How does a nanobody get a grip on a largely helical surface where acidic and basic side chains sit right beside hydrophobic ones? It has to cover the nonpolar patches without leaving the neighbouring charges short of partners. That is the problem posed by this target, a bacterial HEPN domain-containing protein.

Target sequence: MRRETQQLLDKAQRAVVAAETLLDHGDADFAAGRAYYAMFYVAEALLHEKDLRSRKHSGVIALFGETFAKTGAMDAKFHRWLLDAFDKRILADYGVEAVLTREDSAQMIAQAREFLDTVRRLLERKA

Starting nanobody: QVQLQESGGGLVQAGGSLRLSCAASGNPYLLYMMGWYRQAPGKEREFVAAIDIDGRPYYADSVKGRFTISRDNAKNTVYLQMNSLKPEDTAVYYCASGGGLYWGQGTQVTVSS

The predicted pose of the binder on its target:
Amino acid sequence: MRRETQQLLDKAQRAVVAAETLLDHGDADFAAGRAYYAMFYVAEALLHEKDLRSRKHSGVIALFGETFAKTGAMDAKFHRWLLDAFDKRILADYGVEAVLTREDSAQMIAQAREFLDTVRRLLERKA
Amino acid sequence: QVQLQESGGGLVQAGGSLRLSCAASGNPYLLYMMGWYRQAPGKEREFVAAIDIDGRPYYADSVKGRFTISRDNAKNTVYLQMNSLKPEDTAVYYCASGGGLYWGQGTQVTVSS
């Protein structure tokens, strides 16, 4: 596993912990934002192992879908979770209220943790 | 890749109605949430409406009660029924996938007073 890949997975782990802390504090929308970033960093880590990158969030999400979800290399649910989190964050930025409930944020944190754990197992197995 | 094609724009008098359509093709995993944005001359693009794959709609406050978004998953098509149109609704309307991950070319809607 490359050094930058490890750094991205470590950032994803810290983002999951931050999301859990924010949710416990009652900040569901901030918690969901951190959960999104955790999944985003996991996707970047996988792409980095294939020498793929993008400067845009939309580019990372599209590359992950093409490279890992469409091909069956990863369970398609991870791409769906990442895309759903991205969409909800964008709608919240446009002021669409009540998009991110406590329940939505808790589910996103669980999804981010599963995505991170799955990718860690995959990349450690190949090491 | 997702390709989005809008139709149904045009000129209409205030108080009238139009129905926009957006046909989508491409990767089905990228068609989860579909929506409409608009941009008037000299203004920033703004959110209008979105609908998730389960049919749950979201609306900007400025269009609630007047616009209705719907989708036909079998046809990968999203519709925007625009009623009680006002001159302020004049804009280029863009279909978008995933909160703006992919965009159509836009369709002009002009509402005359």

Every structure described here, and every gain or loss, is a computed estimate rather than a measurement. Numbering runs sequentially along each chain, without an antibody scheme. Changes are always in the binder, and each design is compared with the parent sequence, meaning the best one so far.

The first design combines Y32N in CDR1 with Y58W in CDR2 and is predicted to be advantageous. The starting nanobody has no reliable placement on the target, but this one settles into position. Its N32 lies against target L83 and hydrogen-bonds to D87. Its W58 covers target K88, L91 and V96 and hydrogen-bonds to the backbone of V99. A small amide plausibly suits the acidic spot and a broad indole the nonpolar patch, though neither is tested alone. Both enter the parent sequence.

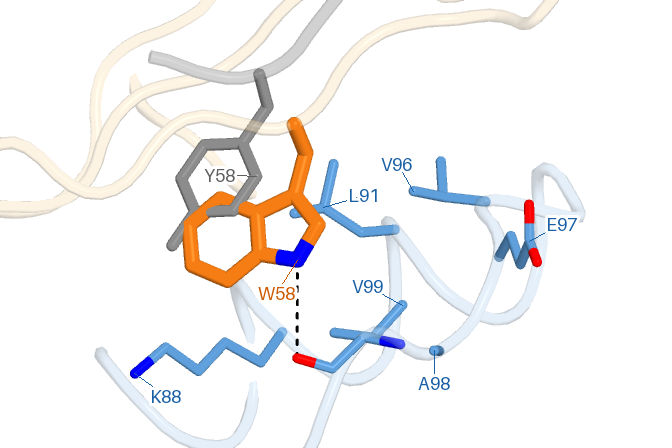
Y58W beside target K88, L91, V96 and V99, with the old side chain gray, the new one orange and target residues blue. These views use one predicted model apiece and draw its polar contacts as dashes; the text follows the consensus of the predictions, so the two can differ.

I53E, in CDR2, is predicted to be damaging. Neither isoleucine nor glutamate keeps a consistent contact with the target here, so nothing local explains the result. The differences appear in CDR1: binder N32 loses target L83 and D87, while binder Y29 gives up its backbone hydrogen bond to target H79 and picks up a contact with R80. The parent sequence keeps I53.

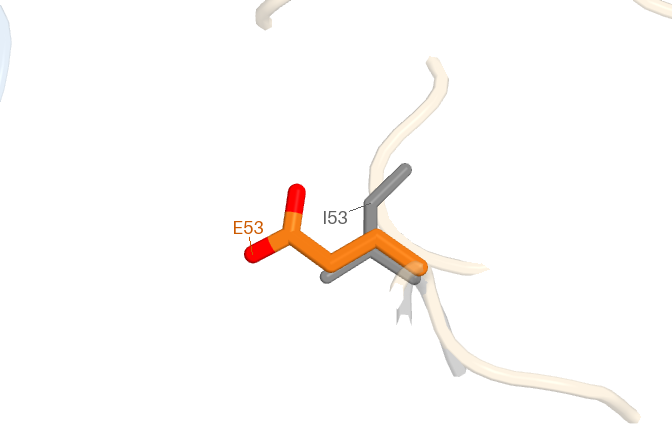
I53E, with no target residue near enough to be drawn.

Pairing A50Y with R56S, both in CDR2, is predicted to be severely damaging. In the parent sequence, A50 sits against target L91 and R56 forms a salt bridge with target D104. The variant cannot be placed reliably. Tyrosine may be too large for the alanine's space, and serine cannot replace the charge pair, so either could be responsible.

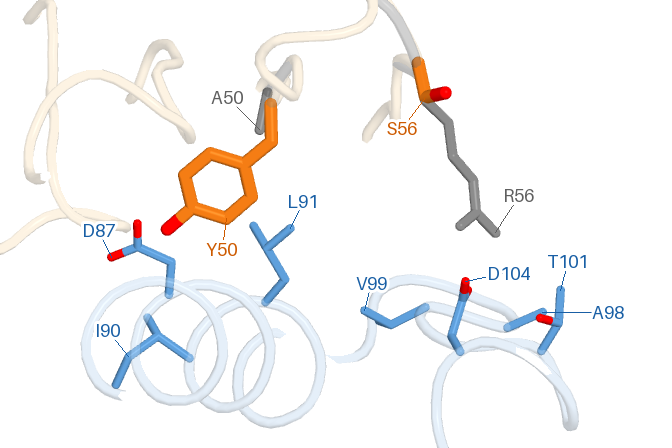
R56S and A50Y laid onto the earlier design's pose, near target L91, A98, V99 and D104.

For N32D with M33I in CDR1, the predicted effect is strongly damaging. The model no longer finds a convincing binding mode. Previously, binder M33 lay across target D87, K88 and L91, and binder N32 hydrogen-bonded to that same D87. Aspartate at 32 would replace a hydrogen-bond donor with a negative charge facing another, a plausible cause that cannot be separated here from M33I.

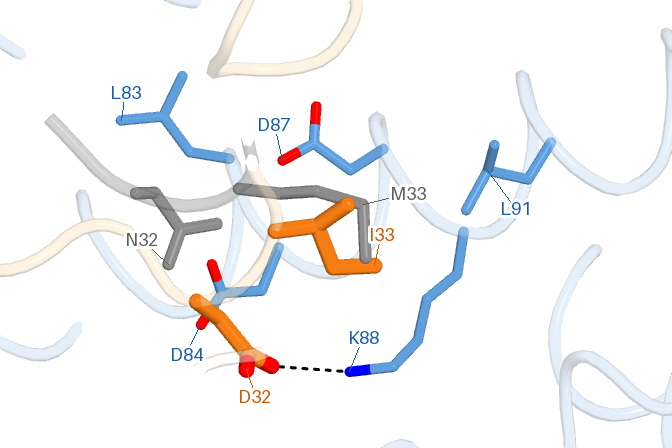
M33I and N32D near target L83, D84, D87, K88 and L91.

The CDR1 changes P28T and Y29F are together predicted to be advantageous. Position 28 has no lasting target contact before or after. Binder Y29 touched target A76 and made a backbone hydrogen bond to H79, whereas F29 nestles among target G65, E66, K70 and H79. Elsewhere, binder W58 gains a hydrogen bond to the target's A98 backbone and loses L91. Removing the hydroxyl or freeing the loop from proline may let the ring reseat. Both changes are carried forward.

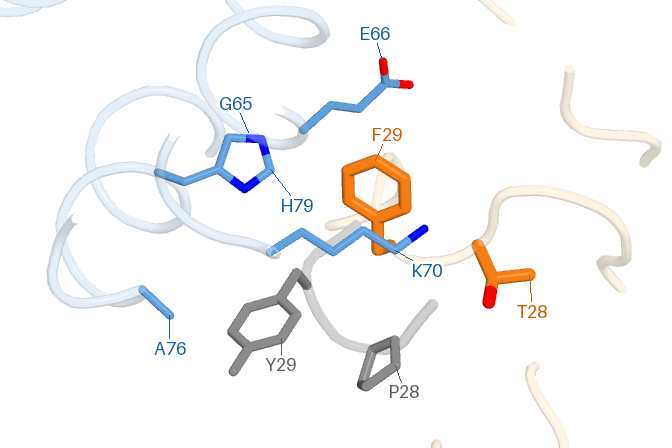
Y29F and P28T with target G65, E66, K70, A76 and H79.

On its own, W58M is predicted to be severely damaging. The tryptophan spans target K88, V96, A98 and V99 and hydrogen-bonds to the A98 backbone; with methionine, no dependable complex emerges. Hydrophobicity alone appears insufficient here, since methionine offers neither a flat ring nor a side-chain hydrogen-bond donor. W58 stays.

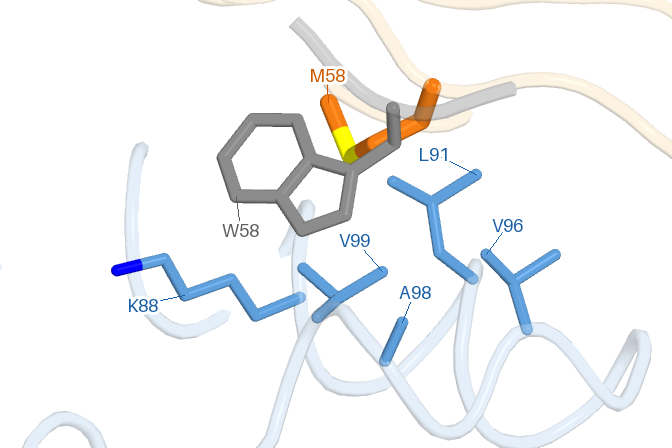
W58M amid target K88, L91, V96, A98 and V99.

A design carrying F29W and N32F is predicted to be highly damaging. In the parent sequence, F29 fits among target G65, E66, K70 and H79, while N32 rests on target L83 and D84 and hydrogen-bonds to D84 and D87. The variant has no well-defined placement. Both replacements add bulk, and phenylalanine cannot satisfy those aspartates, so crowding and lost polar bonds are both reasonable suspects.

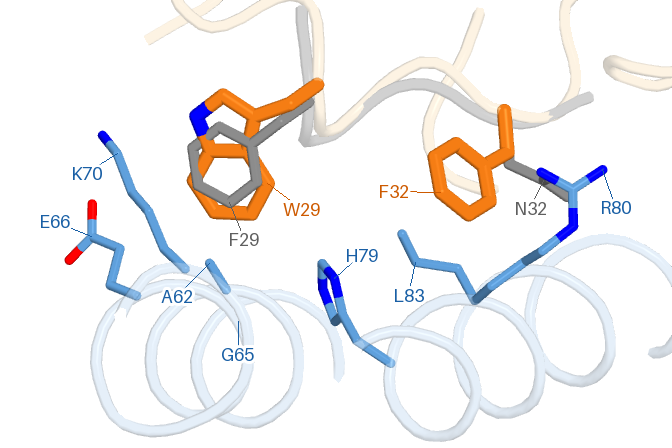
F29W and N32F near target G65, E66, K70, H79, R80 and L83.

In CDR3, G100L is predicted to be advantageous. Glycine made no persistent contact, while leucine reaches target I90 and Y94. The binder's framework joins in, with F47 leaning on target Y94 and the backbone of binder R45 hydrogen-bonding to it. This single change probably works by covering a hydrophobic patch and helping the framework settle alongside. L100 becomes part of the parent sequence.

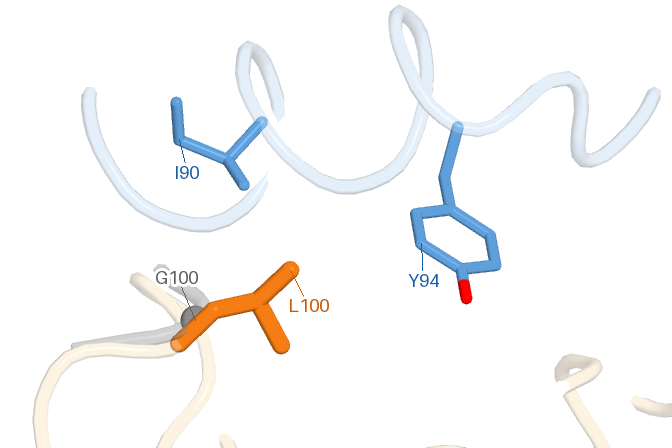
G100L next to target I90 and Y94.

Combining L30G in CDR1 with G98A in CDR3 is predicted to be damaging. Binder A98 meets target D87 and L91, where glycine only grazed D87 and I90. However, binder L30 had rested against target A62, and G30 merely brushes target H79 and L83. Binder N32 also loses target D84, and binder R45 loses its bond to target Y94. The added methyl apparently does not make up for these losses, and neither change is kept.

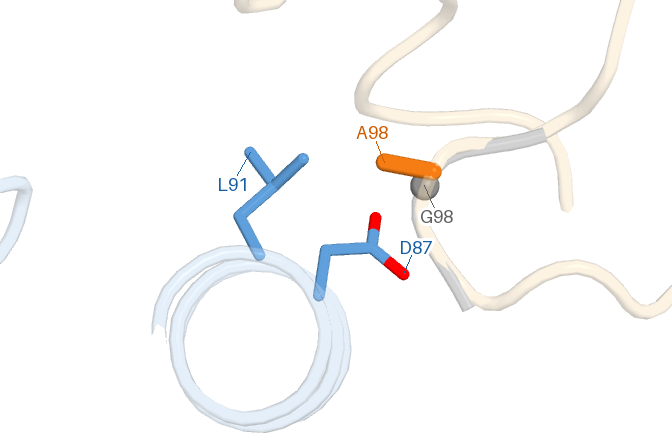
G98A beside target D87 and L91.

F29Y together with I53E is predicted to be strongly damaging. Where F29 contacted target G65, K70 and H79, tyrosine retains only H79, and binder E53 hardly reaches target R80. Binder N32 shifts toward R80 and loses its hydrogen bond to target D84. Binder N27 and L30 also let go of target E66 and A62, respectively. This suggests that CDR1 is displaced without a good charge pair in return.

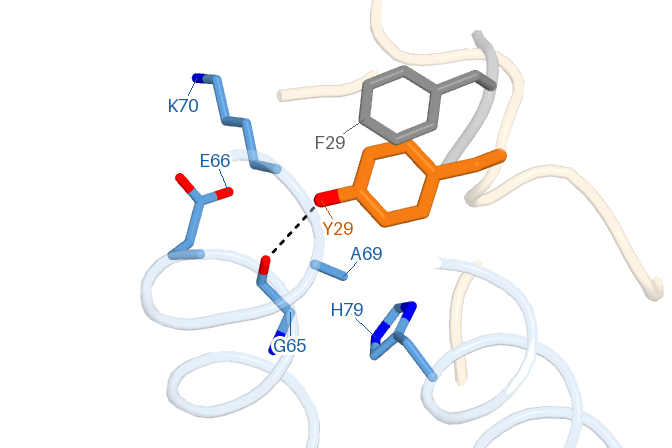
F29Y, with the old binder laid onto the new pose, near target G65, E66, K70 and H79.

When M33I accompanies I53E, the result is predicted to be damaging. Locally it looks attractive: binder E53 forms a salt bridge with target R80, and I33 adds target L91 to the D87 and K88 contacts of methionine. But position 33 loses its backbone hydrogen bond to target D87, binder N27 loses target E66, and binder F29 slides from target G65 and K70 toward A76, K77 and R80. Those disturbances may outweigh the salt bridge.

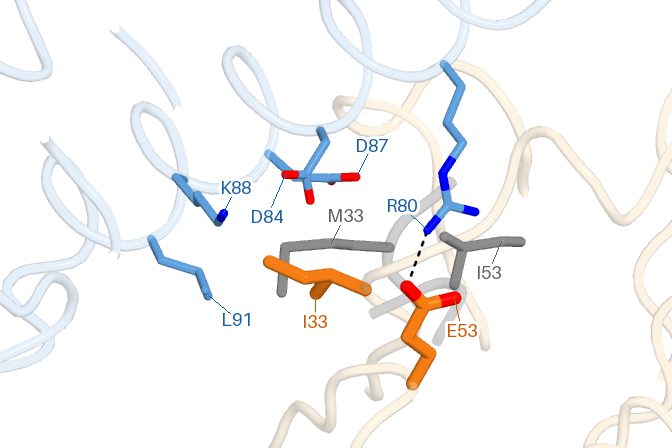
M33I and I53E with target R80, D84, D87, K88 and L91.

Introducing tyrosines through F29Y and W58Y is predicted to be damaging. Binder Y29 keeps target K70 but loses G65 and H79, and the bond from binder N27 to target E66 disappears. Binder Y58 touches target A98 and V99, without tryptophan's reach to K88 and V96 or its hydrogen bond to the A98 backbone. Both sites look less well covered, and the parent sequence stands.

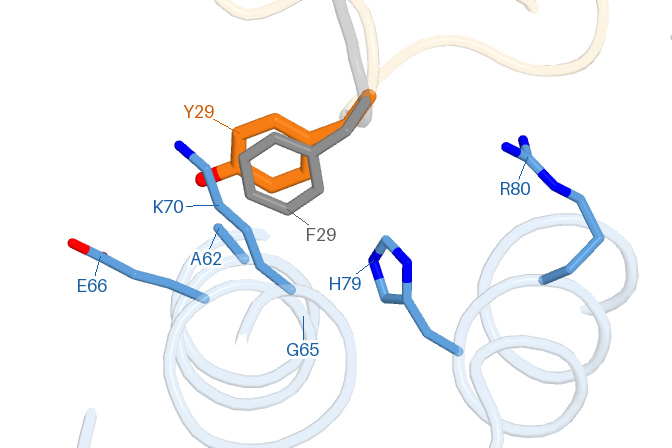
F29Y near target A62, G65, E66, K70, H79 and R80.

Making F29Y, M33I and I53E at once is predicted to be advantageous. Binder Y29 loses target G65 but holds K70 and H79, and its backbone hydrogen-bonds to R80. Binder I33 adds target L91 while preserving the backbone bond to D87. Binder E53 forms a salt bridge with target R80, where isoleucine had no stable partner. The cost is binder N32's hydrogen bonds to target D84 and D87.

All three changes enter the parent sequence, although each has appeared in designs that fared worse. A reasonable inference is that they depend on one another, with Y29 and I33 together allowing a CDR1 arrangement compatible with the new salt bridge.

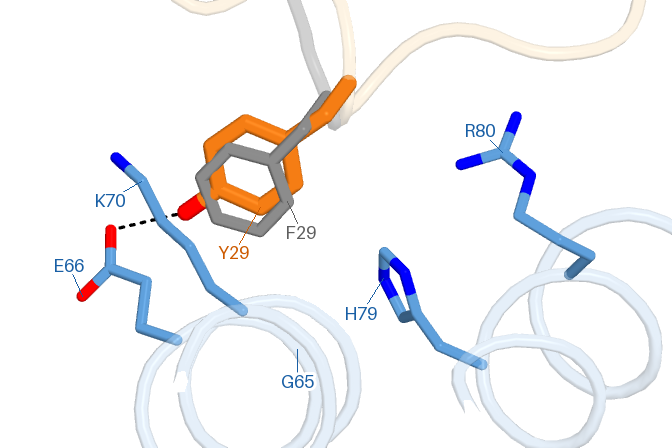
F29Y among target G65, E66, K70, H79 and R80.

The set L31E, R56L and W58L is predicted to be severely damaging. No credible pose remains. In the parent sequence, the L31 backbone bonds to target R80, R56 pairs with target D104, and both R56 and W58 hydrogen-bond to the target's A98 backbone. Leucine at 56 would remove a positive charge close to target K88, but leucines cannot supply those CDR2 polar bonds. The outcome agrees with the earlier losses at 56 and 58, though L31E's share is unknown.

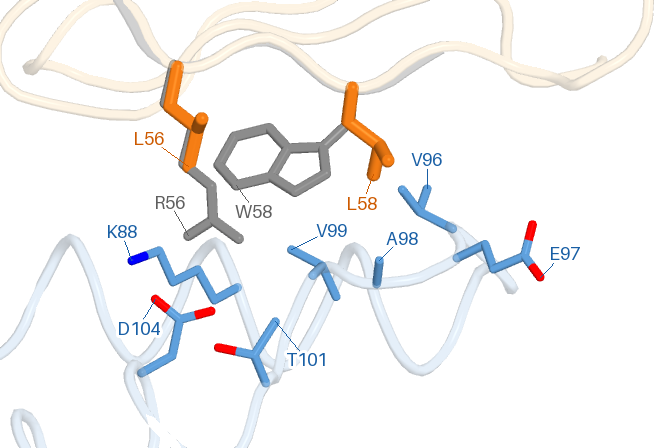
W58L and R56L laid onto the earlier design's pose, near target K88, V96, A98, V99 and D104.

Within CDR2, D52S plus P57A is predicted to be damaging. Binder D52 sits near target D84, so removing its charge might seem helpful. Serine finds no regular partner, however, and position 57 has none either way. Binder W58 does lose target K88. Direct contacts explain little here; perhaps the aspartate or the proline helps shape the loop. Both are retained.

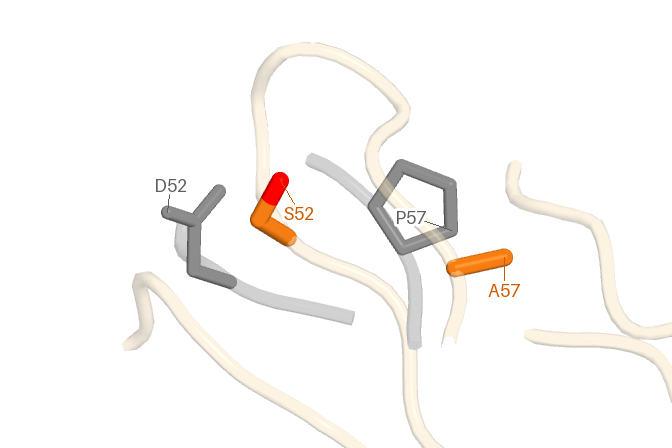
D52S and P57A, with no target residue close enough to appear.

With E53Q and L100V, the predicted effect is damaging. Glutamine only skims target R80 in place of the salt bridge, and the shorter valine scarcely reaches target I90 and Y94. The backbone bonds from binder Y29 to target R80 and from binder R45 to target Y94 also go. Binder F47 and A50 gain target L91, apparently too little to compensate for the lost charge and reach.

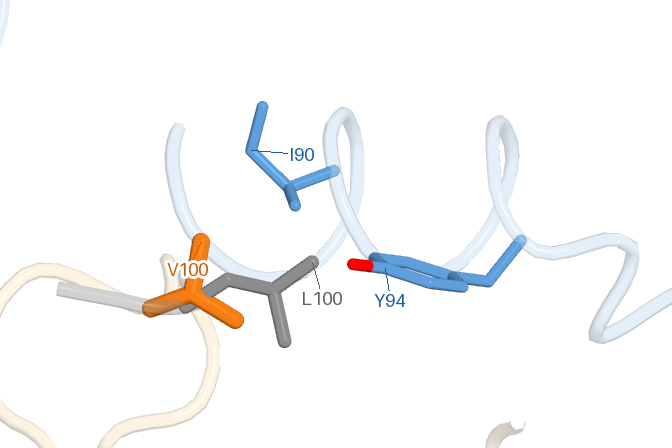
L100V beside target I90 and Y94.

Y29I and I33P, made together in CDR1, are predicted to be highly damaging. The nanobody no longer adopts a trustworthy pose. Binder Y29 had laid its ring against target K70 and H79, and I33 had bonded through its backbone to target D87. Proline lacks a backbone NH and restricts the loop, while isoleucine at 29 removes the ring, so either could undo the fit.

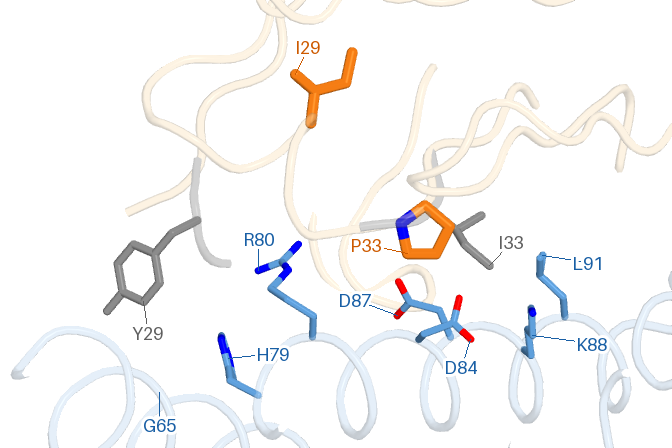
I33P and Y29I laid onto the earlier design's pose, near target H79, R80, D87, K88 and L91.

The combination of N32S, I33V and G99T is predicted to be damaging. In CDR1, serine keeps target L83 but loses D84, and valine keeps target D87 but loses K88 and L91. In CDR3, threonine preserves glycine's backbone bond to target D87 and adds F86. Binder D52 even gains a salt bridge with target K88, although binder R45 loses its bond to target Y94. Thinner coverage of the helix by CDR1 may be the larger effect, and none of the changes is kept.

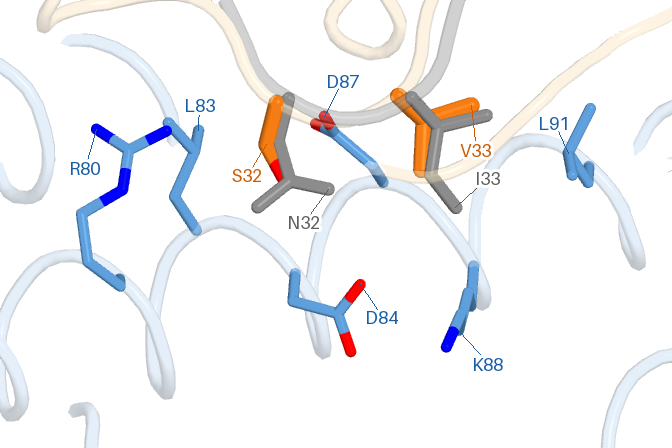
I33V and N32S with target L83, D84, D87, K88 and L91.

A design with L30V, W58Y and L100V is predicted to be strongly damaging. Binder V30 loses target A62 and only grazes L83. Binder Y58 contacts target V96, A98 and V99 but lacks the K88 contact and the A98 hydrogen bond. Binder V100 makes only glancing contact with target I90 and Y94, and binder R45 again loses its bond there. Shrinking side chains at three separate patches probably loosens the interface broadly.

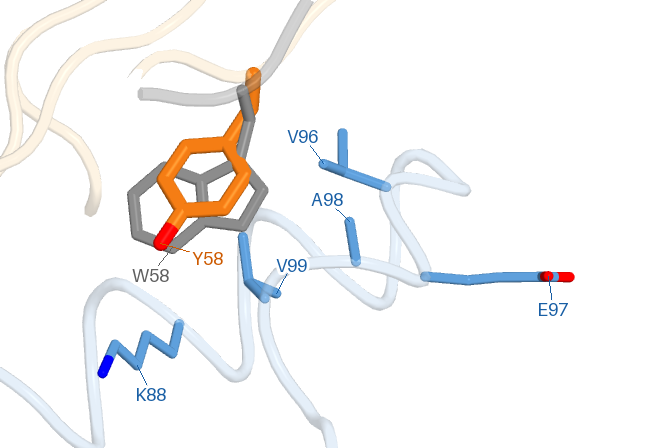
W58Y near target K88, V96, E97, A98 and V99.

The best design overall is therefore the one produced by F29Y, M33I and I53E together. It is predicted to be far better than the start, with a confidently modelled interface. Its net changes are P28T, Y32N, M33I, I53E, Y58W and G100L, since position 29 has returned to tyrosine.

Final sequence: QVQLQESGGGLVQAGGSLRLSCAASGNTYLLNIMGWYRQAPGKEREFVAAIDEDGRPWYADSVKGRFTISRDNAKNTVYLQMNSLKPEDTAVYYCASGGLLYWGQGTQVTVSS

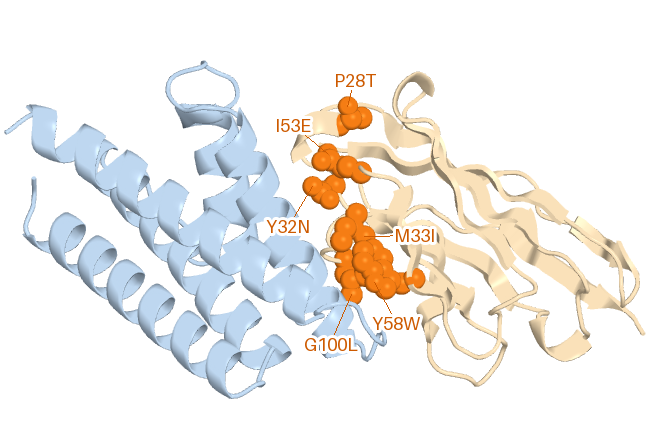
The whole final complex, with the target pale blue, the binder pale orange and side chains that differ from the start as orange spheres.

The predictions favor a binder that covers the target's separate hydrophobic patches with sufficiently large side chains. The clearest cases are tryptophan at 58, against target K88, V96 and V99 with a hydrogen bond to the A98 backbone, and leucine at 100, against target I90 and Y94. Binder framework residues Y37, R45 and F47 share that tyrosine. In CDR1, where the evidence comes from combined changes, the preference is for phenylalanine or tyrosine at 29, leucine at 30, asparagine at 32 beside the target's aspartates, and methionine or isoleucine at 33 with its backbone free to bond to target D87.

Charge pairs complete the modelled interface: binder R56 with target D104, and binder E53 with target R80, the latter favored only alongside both Y29 and I33. The predictions argue against shrinking the hydrophobic anchors, placing an acid or a bulky ring at 32, or putting proline at 33. They also caution against judging a change by one attractive contact, because its value here can depend on how the neighbouring loop sits.